A nanobody against a Mucilaginibacter periplasmic binding fold protein

Target, a type 1 periplasmic binding fold superfamily protein from Mucilaginibacter: MKYFSLILLAAMVAFSSCKKLANSDVAPGNNDPNYDAHNRVFRVKASSTSTFKLVIVEYGDDGVTPYNTENADQTTPFDYGFTPVVGHKITVNIQSAGGVITASALYKGQYLDPIVTNTSGSGSTASFSYTVKD

Starting nanobody (VHH): QLQLVESGGGLVQAGGSMRLSCAASGTSFIDFMGWHRQAPGKQRELVARIDSGSTKYDDSVKGRFTISRDNTKNTVYLQMNSLKVEDTAVYYCAAVALEDGGPFLKAKPYWGQGTQVTVSS

Computed backbone of the complex, before any changes:
Amino acid sequence: MKYFSLILLAAMVAFSSCKKLANSDVAPGNNDPNYDAHNRVFRVKASSTSTFKLVIVEYGDDGVTPYNTENADQTTPFDYGFTPVVGHKITVNIQSAGGVITASALYKGQYLDPIVTNTSGSGSTASFSYTVKD
Amino acid sequence: QLQLVESGGGLVQAGGSMRLSCAASGTSFIDFMGWHRQAPGKQRELVARIDSGSTKYDDSVKGRFTISRDNTKNTVYLQMNSLKVEDTAVYYCAAVALEDGGPFLKAKPYWGQGTQVTVSS
């Protein structure tokens, strides 16, 4: 059926070009520490008093080639979890147009080291990196 | 777009020191920078990298090599001390930039042309 095939193709193209990580092995939006521990979830939570942009990159084995990427550009709180490959480097970068950034990263339901934030006259930024361990 | 210009390199006696420099030019936001090396017959390997919050070194160079960054010039340095013959390799500057890739940002790696470091015994 021509019309049904076009709808499916458009949905697949939109999904493949979307801001979510590949294969959608996304964890539930509620940060259930038991689920995250069992499923080895890496999770980022972020909010700001202003609009913020966020990009999460999981780099592959060579440490420089992107394996998966998630993007956001929003004013509402962000909560995103996924199961990364052991040994990959993950970076998180957040930029807000002058608002306060509150951000944290968790792995297997446990908070990682605090995400470092900087505030300047041109806005606020936060950055974090983590090499995935078993 | 990002361009990486390496400087330094050359021949040095074992036990000596050498400093490599890599200047990044362009308008891209840089996620991190670093140095990799490739010795004859081996795969390219990480030597050191630096991002906004941390540094990382390969175990074979810890305590001998130091990576640093001058943020005002987008320039990364590799100070190599106590050089050994096994440090002989082509050294590549690397940077990963976050760039517009359509509706979303994407990470894109950039490499320098490489500079030869030869450590003679």

The site lay mostly on the target's β-strands. They presented the hydrophobic Val55 and Val57, the aromatic Tyr59, polar residues including Asn71, Thr91, Asn93, Ser127 and Ser129, and the charged Lys53, Asp73 and Lys89. A loop contributed Asp62, Gly63, Val64 and Pro66. Residues are numbered sequentially along each chain, not by an antibody scheme. All structures and outcomes were computed predictions, untested by experiment.

1. The first mutant combined Asp31→Tyr in CDR1 with Arg49→Leu in CDR2. Asp31 had hydrogen-bonded to the target's Tyr59, Thr91 and Asn93, while Arg49 had lain against the like-charged Lys89. Once both mutations were introduced, the nanobody became a weaker binder in the prediction. It could not be placed reliably on the target, so neither mutation could be singled out, and the starting design was retained.

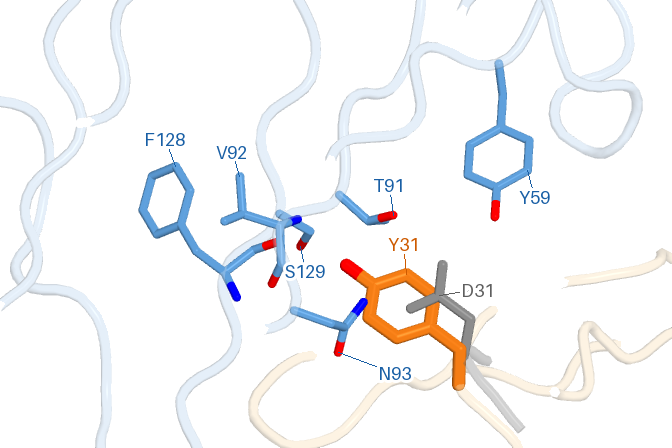
Asp31→Tyr, overlaid on the earlier pose, with the old side chain in gray, the new one in orange and target residues including Tyr59, Thr91 and Asn93 in blue. Only one of the repeated predictions is pictured each time, with dashes for its possible hydrogen bonds; the text follows the consensus of the predictions, so the two can differ.

2. Asp31→Thr was paired with Ala107→Leu in CDR3, altering the same hydrogen-bonding aspartate and an alanine that had rested on the target's Val57 and Tyr59. This mutant's predicted grip was looser than that of the starting design, and it was set aside. Again no dependable binding geometry emerged. Loss of the carboxylate, crowding by leucine or both might have been responsible.

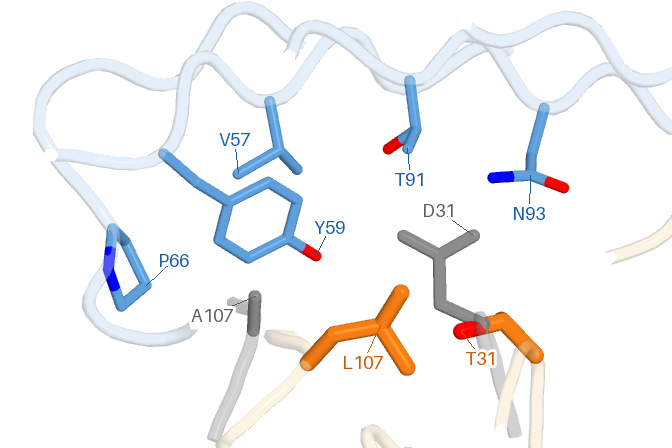
Asp31→Thr and Ala107→Leu, overlaid on the earlier pose, with target Val57, Tyr59, Pro66, Thr91 and Asn93.

3. Phe29→Leu in CDR1 came with Ala107→Pro. Phe29 had only grazed the target's Asn93, whereas Ala107 had sat against Val57 and Tyr59. With these mutations the complex was expected to form more readily, and the mutant became the best design so far. Leu29 merely brushed target Gln95. Pro107 kept the contact with Val57 and exchanged Tyr59 for the target's Pro66 and Thr69. Its ring may have fitted this surface while stiffening CDR3, although the pair alone could not establish which mutation mattered.

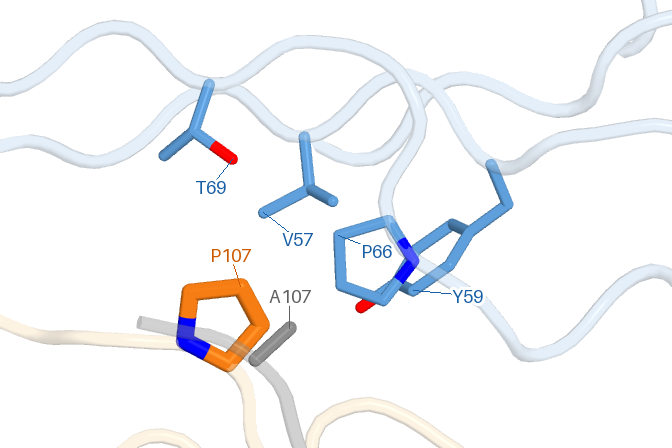
Ala107→Pro with target Val57, Tyr59, Pro66 and Thr69.

4. Leu29→Phe restored the original residue where leucine had lightly touched target Gln95. Relative to the best design so far, it made the modelled interaction neither stronger nor weaker, and Leu29 stayed. The phenylalanine only skimmed the target's Asn93, Gln95 and Ser127. Since either residue served at position 29, the preceding gain was attributable to Pro107.

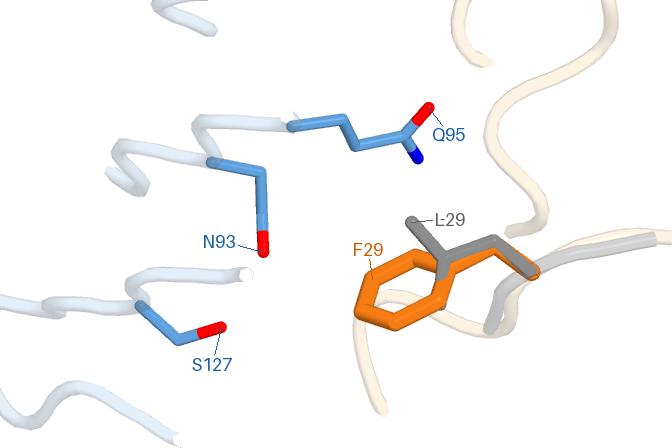
Leu29→Phe with target Asn93, Gln95 and Ser127.

5. Leu98→Gln replaced a CDR3 side chain that had nestled against the target's Val55 and Asn93. The mutant was predicted to bind far worse and was dropped. Its position on the target was too uncertain for contacts to be assigned. Glutamine is close to leucine in size but ends in an amide that is costly to remove from water, which suggested that the surface around Val55 needed a nonpolar partner.

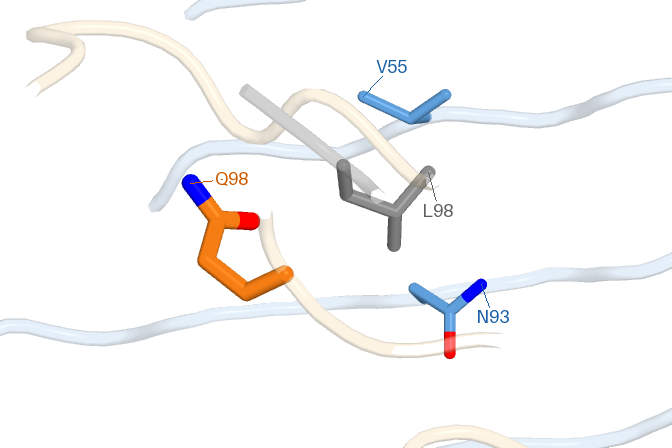
Leu98→Gln with target Val55 and Asn93.

6. Asp31→Ala, made on its own, trimmed to a methyl group the side chain that had hydrogen-bonded to the target's Tyr59, Thr91 and Asn93. Once it was introduced, the nanobody became a far weaker binder by computation, with no well-defined placement, and Asp31 was kept. A carboxylate readily accepts hydrogen bonds from hydroxyl and amide groups, and the loss of that network was the likely cause.

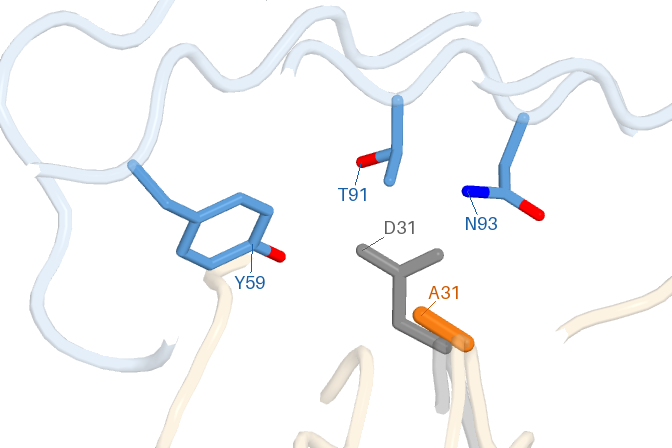
Asp31→Ala with target Tyr59, Thr91 and Asn93.

7. Lys56→Asp reversed the charge of a CDR2 residue that had made no consistent contact with the target. The mutant's predicted grip was far tighter than before, making it the best design so far. Asp56 formed a salt bridge with target Lys89. That lysine already had the binder's Arg49 close by, so exchanging a further positive charge for a negative one probably eased repulsion as well as adding an ion pair.

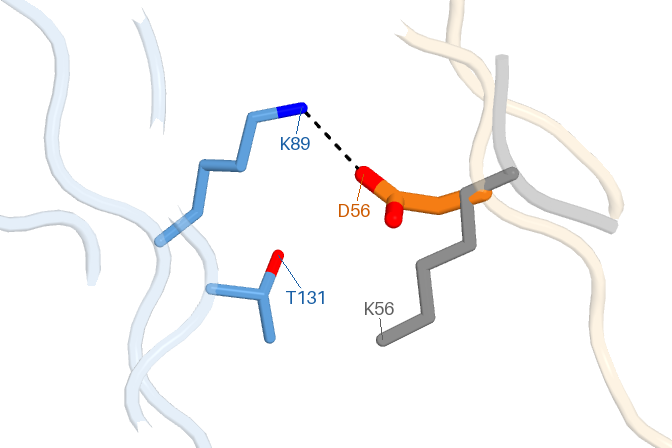
Lys56→Asp with target Lys89 and Thr131.

8. Phe104→Val shrank a CDR3 residue that had leaned on target Asn71. The complex was expected to form about as readily as before, and Phe104 was retained. Valine still reached Asn71, which implied that this contact did not require an aromatic ring.

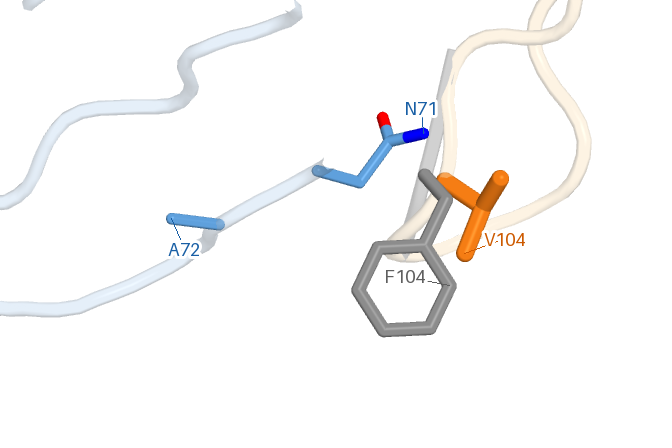
Phe104→Val with target Asn71 and Ala72.

9. Pro103→Thr altered the neighbouring CDR3 residue, which had made only glancing contact with the target's Lys53 and Asp73. Relative to the best design so far, it left the computed interaction essentially unchanged and was not adopted. Threonine touched the same residues just as lightly, consistent with a position at the rim of the interface.

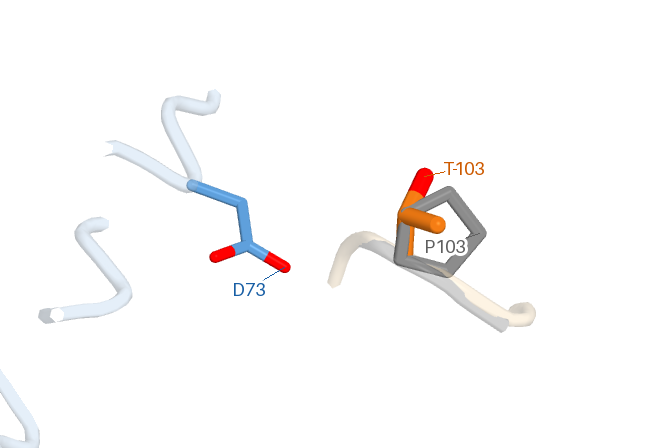
Pro103→Thr with target Asp73.

10. Asp31→Leu substituted a nonpolar side chain of similar shape for the hydrogen-bond partner of the target's Tyr59, Thr91 and Asn93. The mutant bound far worse, according to the prediction, and was discarded. Leu31 lay against Asn93 without the hydrogen bonds. Nearby, the binder's Phe32 gained contact with Thr91, while its Leu98 lost contact with Asn93. Taken with the alanine result, this indicated that filling the space could not substitute for aspartate's polar chemistry.

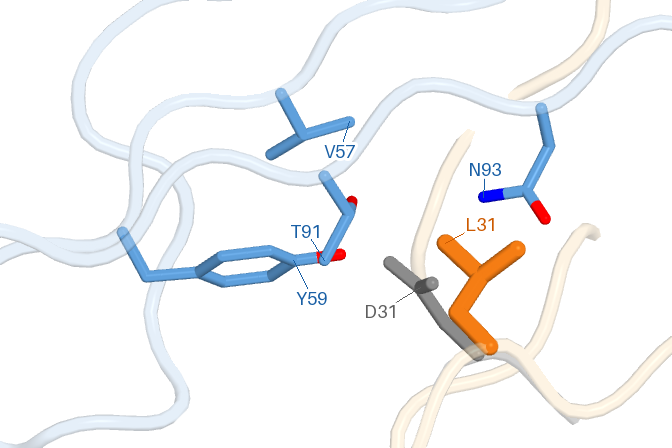
Asp31→Leu with target Val57, Tyr59, Thr91 and Asn93.

11. Pro103→Asp put a negative charge where proline had brushed the target's Lys53 and Asp73. Once it was introduced, the nanobody was predicted to be neither a tighter nor a weaker binder, and proline stayed. Asp103 came close to the like-charged Asp73 at no evident cost, perhaps because water screened the charges at this edge of the site.

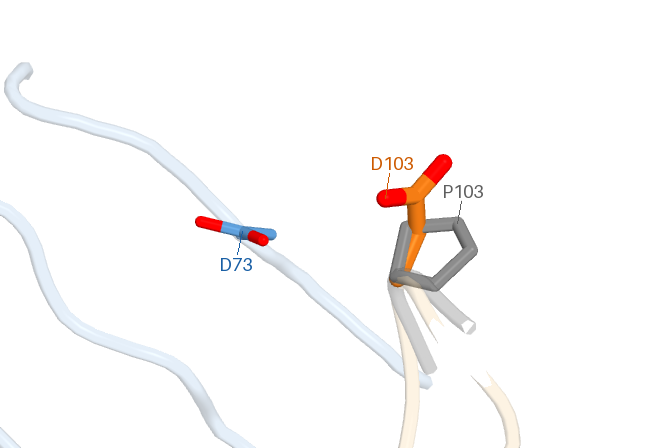
Pro103→Asp with target Asp73.

12. Arg49→His was combined with Asp100→Glu in CDR3. Arg49 had lain against target Lys89 and, in the best design so far, hydrogen-bonded to the backbone of target Gly63; Asp100 had scarcely reached target Lys53. The mutant's modelled grip was no tighter or looser than before, and neither mutation was kept. His49 rested on Gly63, Glu100 remained marginal, and the salt bridge from the binder's Asp56 to Lys89 disappeared. Relief of the repulsion between arginine and lysine may have offset the lost bonds.

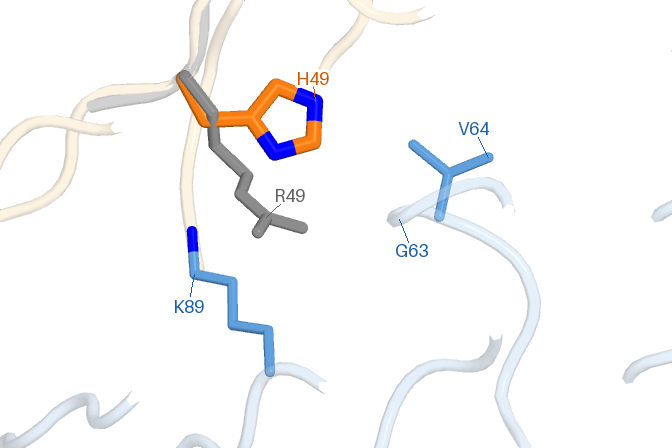
Arg49→His, with the earlier binder overlaid on the new pose, beside target Gly63, Val64 and Lys89.

13. Asp56→Gly removed the side chain that had paired with target Lys89. With this mutation the complex was expected to form less readily, so Asp56 remained. Glycine made no lasting contact, and the binder's Arg49 also lost its hydrogen bond to target Gly63. The decline was less marked than the gain from Lys56→Asp, in keeping with a preference for a negative residue and an added penalty for a positive one.

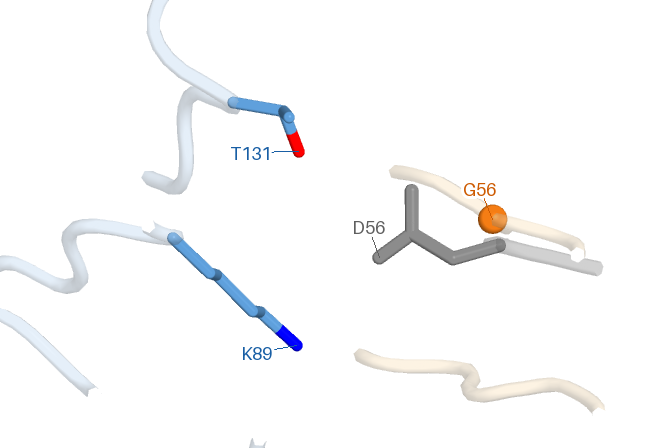
Asp56→Gly with target Lys89 and Thr131.

14. Asp56→Tyr and Pro103→Val replaced, respectively, the partner of target Lys89 and the proline that had grazed target Lys53 and Asp73. Relative to the best design so far, they made the predicted interaction far weaker and were rejected. Tyr56 found no stable partner, the bond from the binder's Arg49 to target Gly63 was lost again, and Val103 stayed peripheral. Earlier mutants made position 56 the likelier cause, but the contacts did not explain why this pair fared worse than Asp56→Gly.

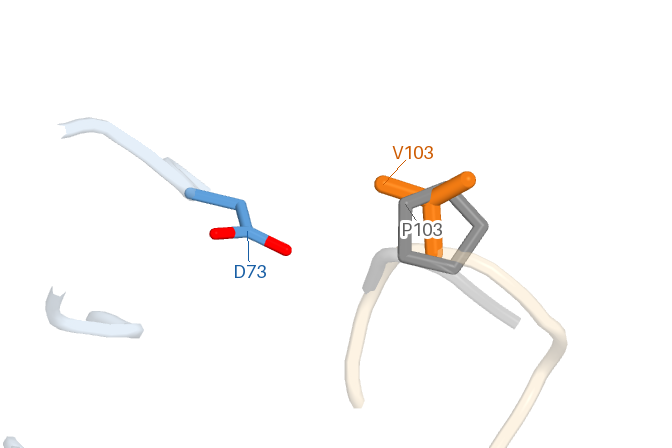
Pro103→Val with target Asp73.

15. Phe32→Val reduced a CDR1 side chain that had pressed on the target's Tyr59 and Val64. The mutant was predicted to bind better and was carried forward. Val32 retained only Tyr59, but the binder's His36, Arg49 and Pro109 settled against the target's Val64, Gly63 and Pro66, respectively. The smaller residue probably let the nanobody sit closer to this loop, outweighing the loss of a salt bridge between its Asp51 and target Lys89.

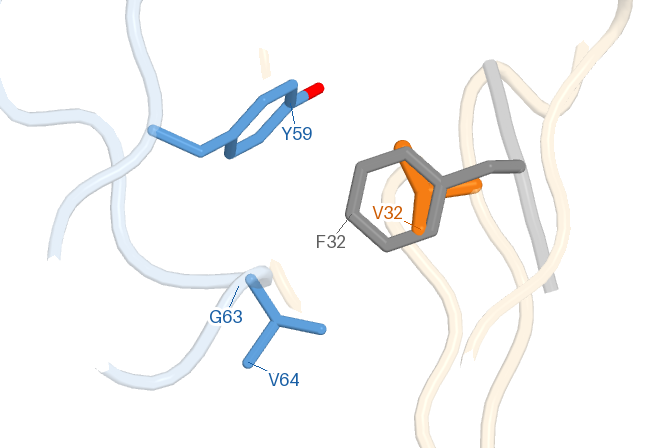
Phe32→Val with target Tyr59, Gly63 and Val64.

The best design overall carried Phe29→Leu, Phe32→Val, Lys56→Asp and Ala107→Pro. It was predicted to bind far better than the starting nanobody, and its interface was modelled with confidence.

Final sequence: QLQLVESGGGLVQAGGSMRLSCAASGTSLIDVMGWHRQAPGKQRELVARIDSGSTDYDDSVKGRFTISRDNTKNTVYLQMNSLKVEDTAVYYCAAVALEDGGPFLKPKPYWGQGTQVTVSS

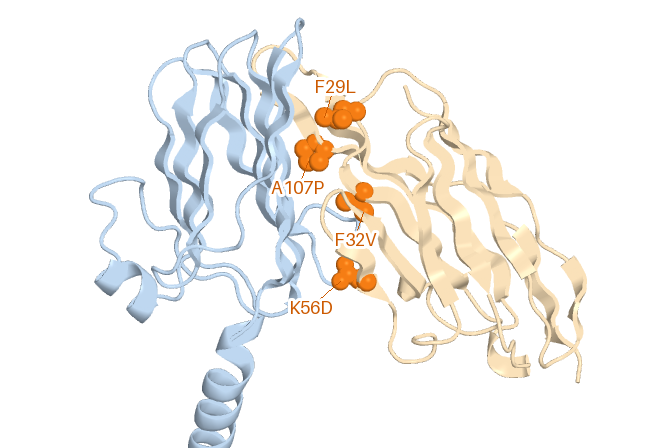
The final complex, with the target in pale blue, the binder in pale orange and the side chains that differ from the start as orange spheres.

The predictions favored a binder with aspartate at position 31 to hydrogen-bond with the target's Tyr59, Thr91 and Asn93, a hydrophobic leucine at 98 against target Val55, and a negatively charged aspartate at 56 facing target Lys89. They also favored compact nonpolar residues at two further positions: proline at 107, against the target's Val57, Pro66 and Thr69, and valine rather than phenylalanine at 32, against Tyr59. Binder positions 29, 103 and 104 tolerated the single substitutions tried. The changes to avoid, on these predictions, were a nonpolar residue at 31, a polar amide at 98, and a neutral or positive residue at 56.